# Refining a minibinder against a Microbacterium META domain protein

A leucine in a loop, just past the end of a strand, is the landmark of this site on a META domain-containing protein from Microbacterium. An 88-residue minibinder meets both the loop and the strand. Every structure and binding effect described here comes from computation, and none has been measured.

Target sequence: MGLALAGCASGAGSEDDASSVVGTWQSSEANEPYLSFDDDGTFDGNDGCNGLSGQYEQDGDTVTVTFSASTLRGCEGVDTWLSELSTIEVGDASLEIYDSSGELLGSLARDD

Starting binder: DSNGSPYNGMELFFQNKKGDKMTVEILNEPGSDYHYFIIKDGKVIYESSVPKSKASFKSAVEKVQKLFEKAAKENKKITAEDVIKLLQ

Backbone model:
């Protein structure tokens, strides 16, 4: 037990999530689509028109989401691509957003 | 849809770990009623309206959210009848 050396292995205690999805990520598009991930496994966001919310799981650099709710408004001329989100590939500075068919929808930048 | 854009509405999504899914859309259009739709496999399988005097739009949304959360936590299915009875 000693050497598992919890001391050294407690480098695993570097609970800092360098690759974590937690935080806010946004687009520079006019209506500022964004996603904000909380460390309790929930997220909320806006696709440029409608609010989005749900839960997520992160496995390595891949995030899978499950929506629980969205608002229903009509917004003329707004491309609401973020609402089709299914999976995310997490990079250092950006998220690549994919739909349920594996097609790339767009990307979001970390908003620290 | 109304004679314009819906001003308030909610789309509520159910999924459990077994992969059972259901969507409920509740539209708070102008008028005396709100309307709801039960959607399964991309198809509307039921729709109806509820007088706003019987239950507020906010209350209806909260009731469905609680039903969905409980059923998902218990990994149980939800039927259209469960939603219908809830929103009467």
């Amino acid at each position: 037990m000693g050497l598992a050396l919890a001391g050294c292995a407690s480098g695993a205690g570097s609970e800092d999530d360098a690759s974590s999805v937690v935080g806010t990520w946004q687009s520079s598009e006019a209506n500022e689509p964004y996603l904000s991930f909380d460390d309790d496994g929930t997220f909320d966001g806006n696709d440029g028109c409608n609010g989005l919310s749900g839960q997520y799981e992160q496995d390595g650099d891949t995030v899978t989401v499950t929506f629980s709710a969205s608002t229903l408004r009509g917004c003329e001329g707004v491309d609401t691509w973020l609402s089709e989100l299914s999976t995310i590939e997490v990079g250092d500075a950006s998220l690549e957003i994919y739909d349920s068919s594996g097609e790339l929808l767009g990307s979001l930048a970390r908003d620290d | 849809d109304s004679n314009g854009s819906p001003y308030n509405g909610m789309e509520l999504f159910f999924q459990n770990k077994k992969g059972d899914k259901m969507t409920v859309e509740i539209l708070n259009e102008p008028g005396s009623d709100y309307h709801y739709f039960i959607i399964k496999d991309g198809k509307v399988i039921y729709e109806s309206s509820v007088p706003k005097s019987k239950a507020s739009f906010k209350s209806a949304v909260e009731k469905v959210q609680k039903l969905f959360e409980k059923a998902a936590k218990e990994n149980k299915k939800i039927t259209a009848e469960d939603v219908i009875k809830l929103l009467q």

That leucine is the target's Leu72. The binder's first strand runs alongside the target, with Gly9, Glu11 and Phe13 making backbone hydrogen bonds to target Leu72, Ser70 and Ser68, respectively. Binder Met10 rests against target Ser70 and Thr71, and binder Leu12 against target Ala69. Each round makes replacements in the binder and compares the result with the current lead, the best design so far.

## 1. Phe13Leu

Against the starting design, the Phe13Leu variant is predicted to tie on affinity, so the lead is unchanged. The binder's Phe13 ring lies across target Phe67, Ser68, Ala69 and Ser70. Leucine reaches only Ser68 but keeps the backbone hydrogen bond to it, which suggests that the ring's wider coverage contributes little.

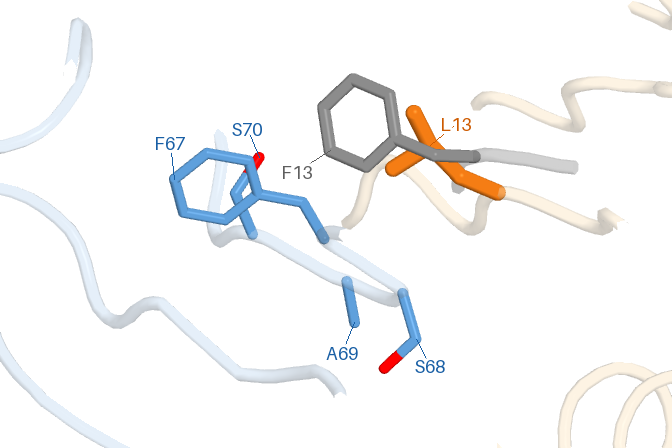
Phe13Leu beside target Phe67 to Ser70, with the old side chain gray, the new one orange and target residues blue. The close-ups each come from a single predicted structure, whose polar contacts are dashed; a bond that most other predictions lack is treated as absent in the text.

## 2. Gly9Leu and Leu12Asn

The expected effect of Gly9Leu with Leu12Asn is much weaker binding, and the pair is dropped. The model can no longer place the binder reliably. Leucine adds bulk where the glycine backbone bonds to target Leu72, while asparagine offers a polar group to the methyl of target Ala69. Either could be responsible.

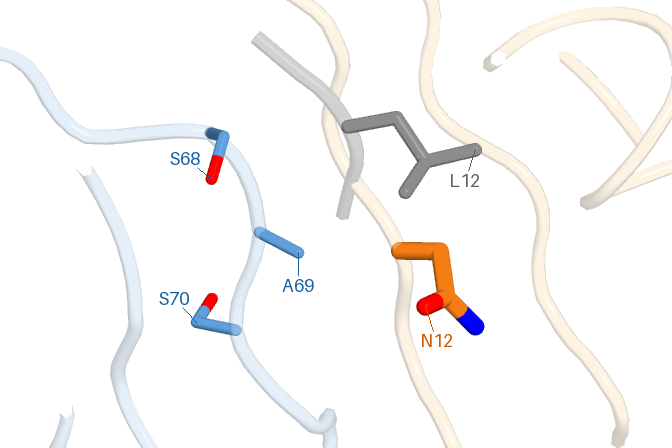
Leu12Asn, laid onto the earlier pose, near target Ser68, Ala69 and Ser70.

## 3. Glu11Met and Leu12Gly

Computationally, the binder carrying Glu11Met and Leu12Gly binds far less well than the current lead, which stays. No dependable pose emerges. Methionine could in principle take over the glutamate's contact with target Leu72. Glycine, however, leaves no side chain to meet target Ala69 and tends to loosen a strand, making it the more plausible cause.

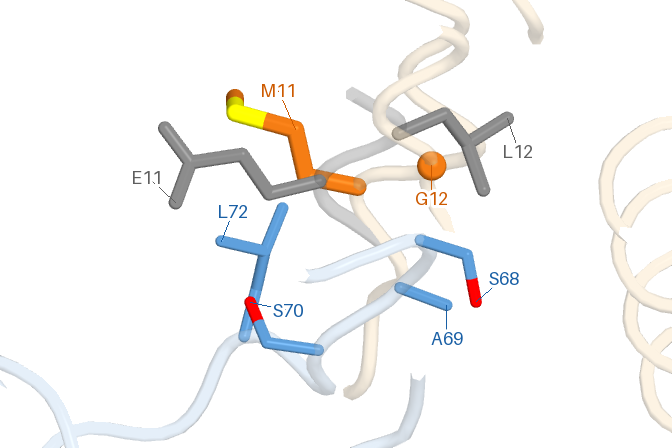
Glu11Met and Leu12Gly with target Ser68, Ala69, Ser70 and Leu72.

## 4. Gly4Tyr and Glu11Arg

The variant with Gly4Tyr and Glu11Arg wins on predicted affinity and becomes the current lead. In a binder loop, Gly4 has no lasting contact, whereas tyrosine grazes target Gly74 and Glu76. Arg11 preserves the backbone bond to target Ser70 and the packing against Leu72. The target is rich in acidic residues, so trading a negative charge for a positive one may help, although the two replacements cannot be separated here.

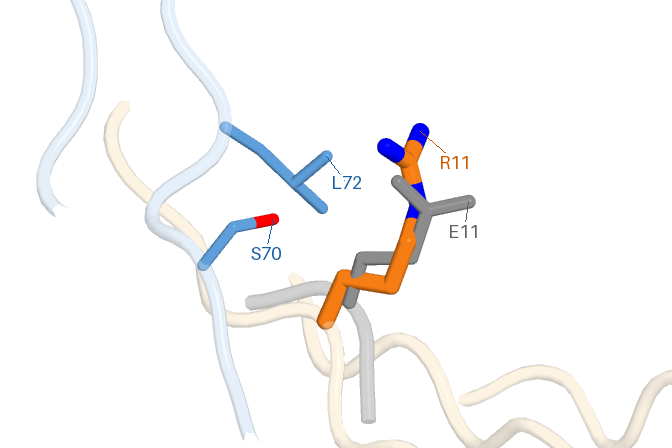
Glu11Arg next to target Ser70 and Leu72.

## 5. Phe13Val and Gln65Met

Phe13Val together with Gln65Met is expected to weaken binding, and neither is kept. Valine holds the backbone bond to target Ser68 but gives up the ring's packing against Phe67, Ser68 and Ala69. In the binder's helix, position 65 exchanges a faint contact with target Ala69 for one with Phe67. A salt bridge appears between binder Lys17 and target Glu57, without making up the difference. Since leucine was tolerated at position 13, valine's short, branched shape may be at fault.

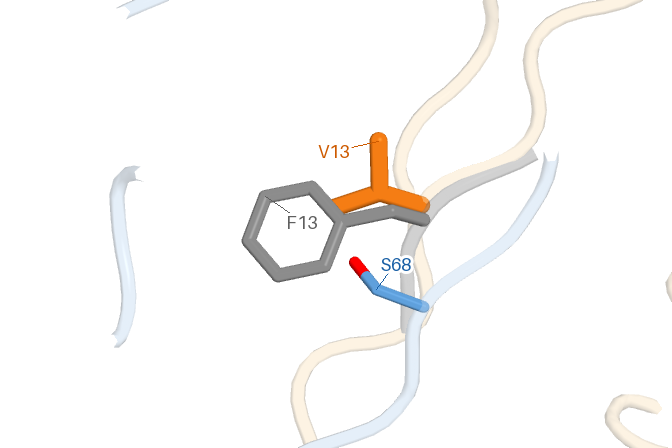
Phe13Val near target Ser68, with the old binder laid onto the new pose.

## 6. Ser5Arg and Arg11Leu

With Ser5Arg and Arg11Leu, the modelled binder compares unfavorably with the current lead and is set aside. Binder Ser5 sits against target Gly74, a contact that arginine does not maintain. Leu11 still bonds to target Ser70 through its backbone and leans on Leu72. The cost may come from the lost loop contact or from removing the positive charge at position 11.

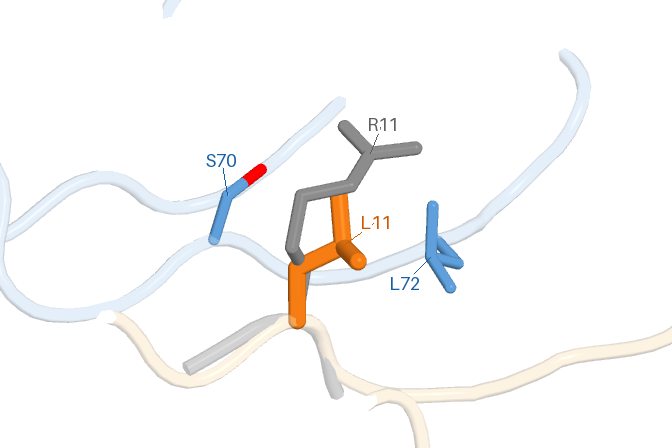
Arg11Leu alongside target Ser70 and Leu72.

## 7. Ser2Tyr and Gln65Val

Against the current lead, the variant with Ser2Tyr and Gln65Val is a predicted tie, so it is not adopted. Binder Ser2 only brushes target Gly74, Cys75 and Glu76, and binder Gln65 only brushes target Ala69. Neither new side chain finds a steady partner, so these light contacts appear dispensable.

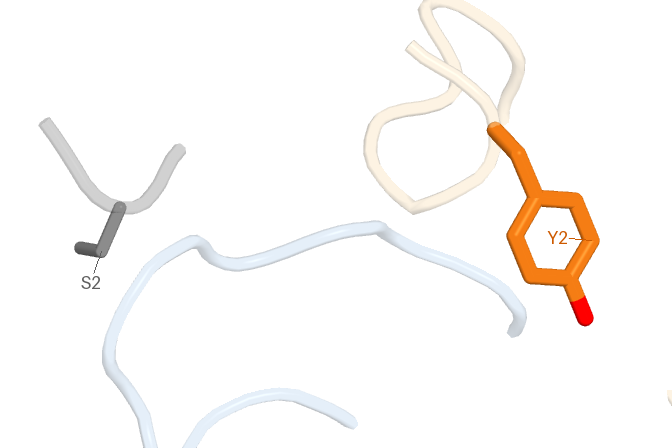
Ser2Tyr, with the old binder laid onto the new pose and no target residue close enough to draw.

## 8. Gly9Tyr and Phe13Tyr

The computed effect of Gly9Tyr with Phe13Tyr is far weaker binding, and the lead stands. The binder's position becomes uncertain. At position 13, tyrosine adds only a hydroxyl to the ring lying over target Phe67 to Ala69. At position 9, it puts a whole ring on the glycine that bonds to target Leu72. That larger change is the likelier culprit, though it is not tested alone.

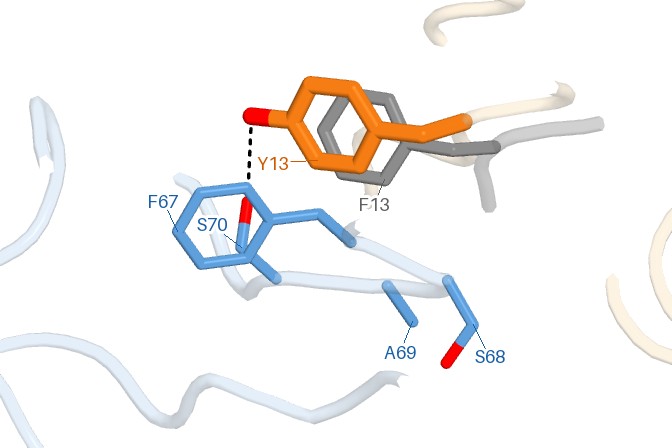
Phe13Tyr with target Phe67, Ser68, Ala69 and Ser70.

## 9. Arg11Tyr and Phe13Thr

The binder carrying Arg11Tyr and Phe13Thr is predicted to bind much more poorly than the current lead and is discarded. It settles into no convincing arrangement on the target. Both positions supply backbone bonds, to target Ser70 and Ser68. Tyrosine replaces a flexible, charged chain beside target Leu72 with a rigid ring, while threonine repeats the short, branched shape of valine. Either may disturb the pairing.

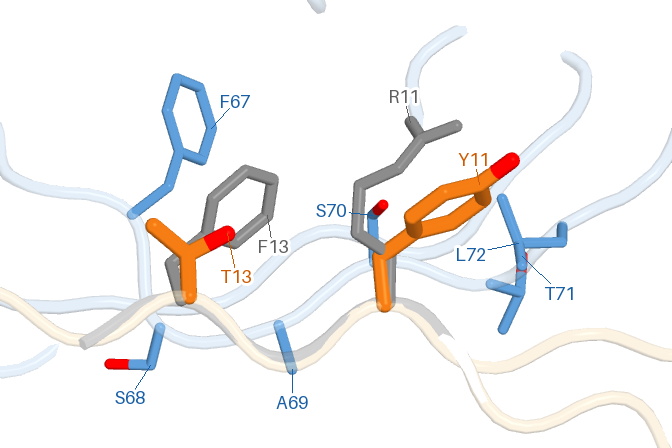
Arg11Tyr and Phe13Thr, laid onto the earlier pose, along target Phe67 to Leu72.

## 10. Asn3Gly and Leu12His

The variant with Asn3Gly and Leu12His loses heavily on predicted affinity and goes no further. The model offers no trustworthy pose. Binder Asn3 has only a glancing contact with target Glu76 to lose, whereas histidine brings a polar ring to the spot where Leu12 meets target Ala69. Along with the asparagine and glycine variants, this casts suspicion on position 12.

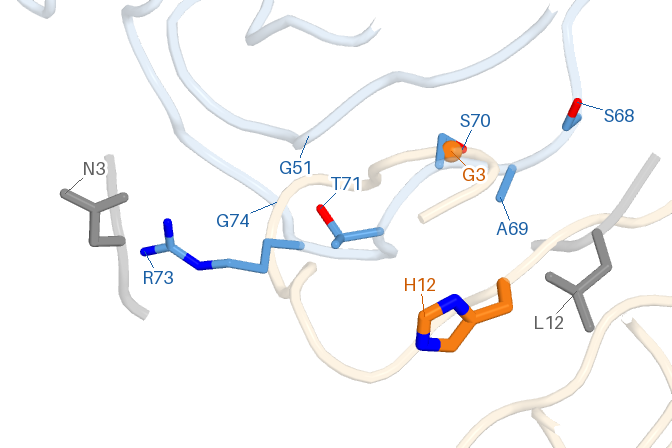
Leu12His and Asn3Gly, laid onto the earlier pose, with target Gly51, Ser68 to Thr71, Arg73 and Gly74.

## 11. Leu12Ile

The expected effect of Leu12Ile is weaker binding, so leucine stays. Leucine packs against target Ala69, while isoleucine only skims Ser68 and Ala69. The two side chains match in size and are both hydrophobic, but isoleucine branches closer to the backbone. This single replacement suggests that shape matters here as well as hydrophobicity.

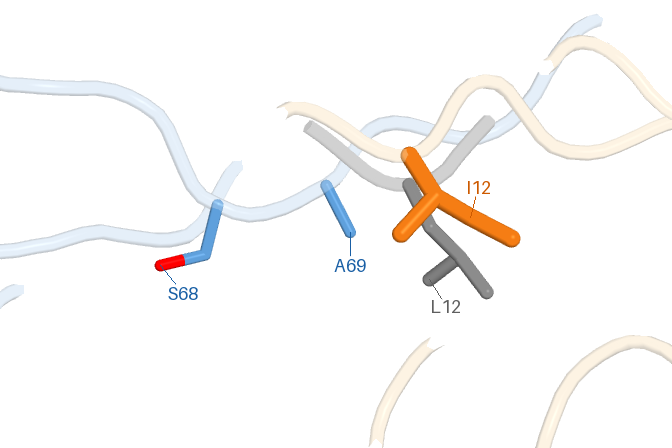
Leu12Ile beside target Ser68 and Ala69.

## 12. Ser2Tyr and Lys17Tyr

Computationally, the binder with Ser2Tyr and Lys17Tyr binds far worse than the current lead, which is retained. No reliable pose is found. Ser2Tyr was part of a tie in round 7, so attention falls on Lys17Tyr. This loop lysine has no steady partner in the lead, and its contacts there do not explain the drop. It did reach target Glu57 in round 5, however, so its charge may matter.

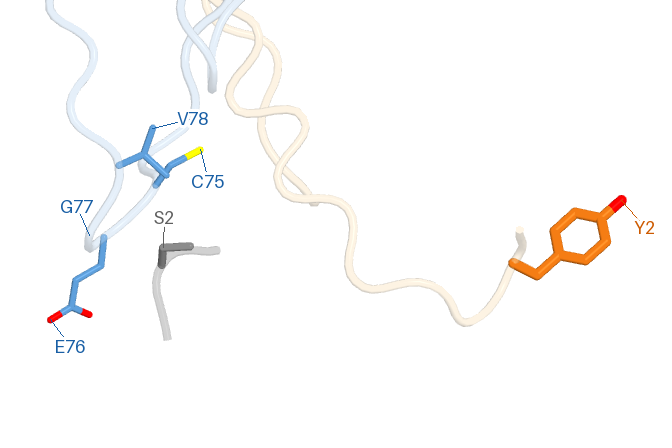
Ser2Tyr, laid onto the earlier pose, near target Cys75, Glu76, Gly77 and Val78.

## 13. Gly9Pro and Arg11Glu

Against the current lead, the variant with Gly9Pro and Arg11Glu loses by a wide margin on computed affinity and is rejected. Its placement on the target is unresolved. Glu11 merely restores the starting residue, which was compatible with pairing to target Ser70. Proline is the stronger suspect: it lacks an amide hydrogen and constrains the backbone just where binder Gly9 bonds to target Leu72.

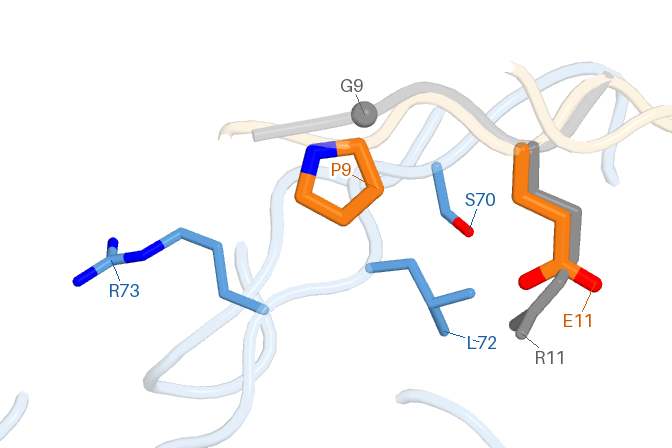
Gly9Pro and Arg11Glu with target Ser70, Leu72 and Arg73.

## 14. Phe13Arg

The predicted effect of Phe13Arg is stronger binding, and this variant becomes the current lead. Arginine keeps the backbone bond to target Ser68 and trades the ring's packing for contacts with a target helix. It hydrogen-bonds to the backbone of Ser83, lies against Glu84 and forms a salt bridge with it. Its length and charge appear to reach partners that phenylalanine cannot use.

Farther along the strand, binder Gln15 exchanges packing on target Thr66 for a backbone hydrogen bond to it. It also bonds to the backbone of target Val65 and packs against Thr64, so the gain may partly reflect longer strand pairing.

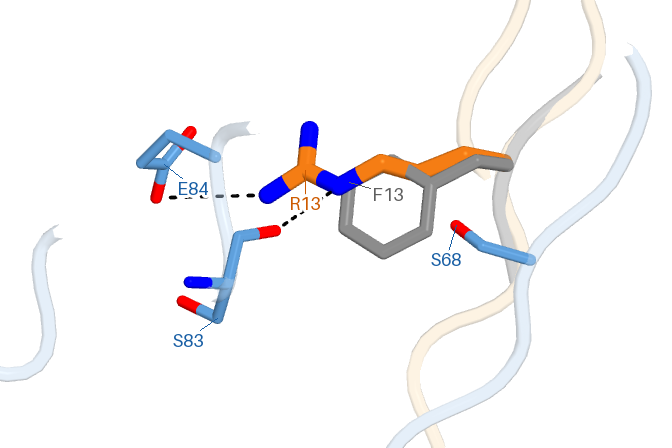
Phe13Arg with target Ser68, Ser83 and Glu84, the old binder laid onto the new pose.

## 15. Ser2Gly and Glu69Thr

In the model, the binder carrying Ser2Gly and Glu69Thr binds more favorably than the current lead and takes its place. Position 2 has no stable contact before or after. In the binder's helix, Thr69 packs against target Gln55 and Phe67, just as Glu69 does. The contacts therefore leave the gain unexplained. Removing a negative charge beside an aromatic ring on an acidic target may help, but neither replacement is isolated.

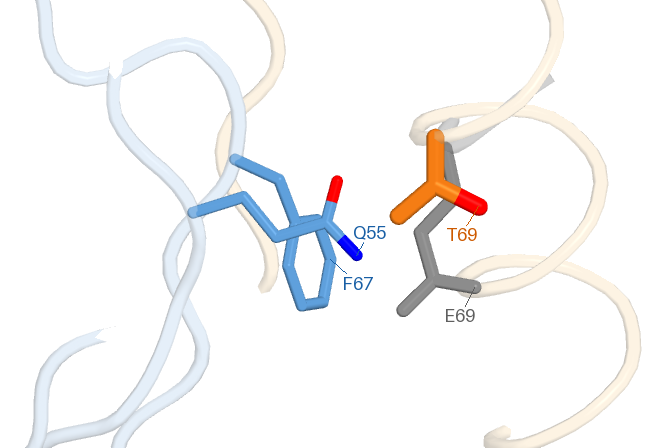
Glu69Thr against target Gln55 and Phe67.

## 16. Phe14His

The Phe14His variant is predicted to match the current lead on affinity, and phenylalanine is kept. Either ring makes only slight contact with target Thr66. Elsewhere, binder Glu25 gains contact with target Leu72 and binder Met10 loses contact with target Ala69. Position 14 seems peripheral enough to accept a more polar ring.

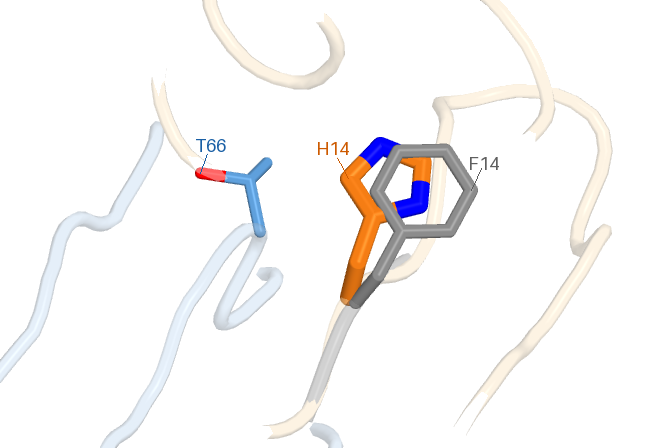
Phe14His near target Thr66.

## 17. Arg13Thr

The expected effect of Arg13Thr is much weaker binding, so arginine remains. Threonine preserves the backbone bond to target Ser68, but the salt bridge to Glu84 disappears and the binder shifts. Binder Met10, Leu12 and Gln15 lose their packing against target Ala69, Phe67 and Thr64, respectively, while binder Glu25 picks up Leu72. The side chain at position 13 thus appears to help seat the whole strand.

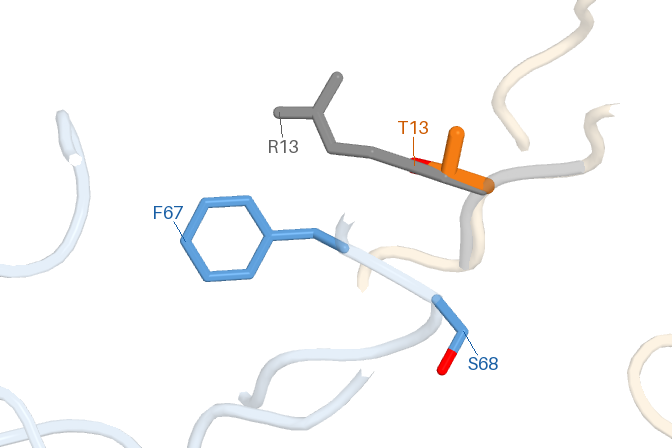
Arg13Thr near target Phe67 and Ser68, with the old binder laid onto the new pose.

## 18. Tyr7Trp and Lys17Asp

With Tyr7Trp and Lys17Asp, computed binding falls far below that of the current lead, and both are dropped. In this lead, binder Lys17 forms a salt bridge with target Glu57. Aspartate loses it and would be expected to repel the glutamate. Trp7 lightly touches target Leu72, where Tyr7 has no steady contact, and binder Glu25 also meets Leu72. The charge reversal is the more plausible cause, in keeping with round 12.

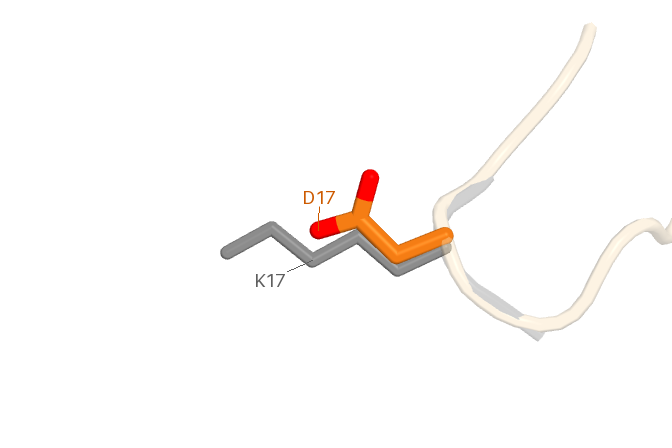
Lys17Asp, with the old binder laid onto the new pose and no target residue within drawing range.

## 19. Met10Ser and Arg11Ser

Against the current lead, the variant with Met10Ser and Arg11Ser loses badly on predicted affinity and is not kept. Binder Met10 spreads over target Ala69, Ser70 and Thr71, whereas serine offers just a hydrogen bond to the Ser70 backbone. Ser11 retains its backbone bond to target Ser70 and its contact with Leu72. Binder Arg13 loses its salt bridge to target Glu84 and bonds to the backbone of Leu85. The new polar contacts seem a poor exchange for the lost packing and charge pairing.

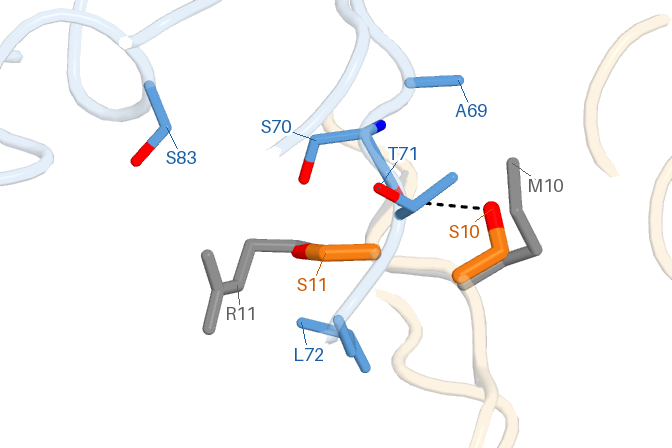
Met10Ser and Arg11Ser with target Ala69 to Leu72 and Ser83.

## The resulting design

The best design is the lead from round 15, carrying Ser2Gly, Gly4Tyr, Glu11Arg, Phe13Arg and Glu69Thr. It is predicted to bind far better than the starting binder, and its interface is modelled with confidence.

Final binder: DGNYSPYNGMRLRFQNKKGDKMTVEILNEPGSDYHYFIIKDGKVIYESSVPKSKASFKSAVEKVQKLFTKAAKENKKITAEDVIKLLQ

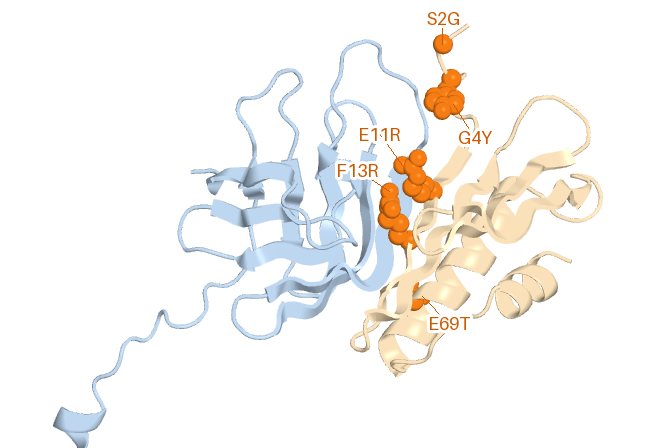
The final complex, with the target pale blue, the binder pale orange and side chains that differ from the start as orange spheres.

## What this target wants from a binder

The predictions favor a strand that pairs with the target's backbone, through binder positions 9, 11, 13 and 15 bonding to target Leu72, Ser70, Ser68 and Thr66. Between these, Met10 and Leu12 supply hydrophobic packing over target Phe67 and Ala69 to Thr71. Leucine is preferred at position 12, even over isoleucine. Glycine is the safest choice at position 9, although its alternatives were tried only alongside other replacements.

They also favor long, positively charged side chains within reach of the target's glutamates: Arg13 for Glu84, the best-supported gain, and Lys17 for Glu57. Arg11 beside target Leu72, Tyr4 on target Gly74 and Thr69 against target Gln55 and Phe67 belong to improved designs, but their individual contributions are unknown. Binder Gln65 and Phe68 also rest on target Phe67, while positions 2 and 14 appear tolerant.

The predictions argue against bulk or proline at position 9, glycine or polar residues at 12, short branched side chains at 13, and giving up the lysine at 17 or the long side chains at 10 and 11.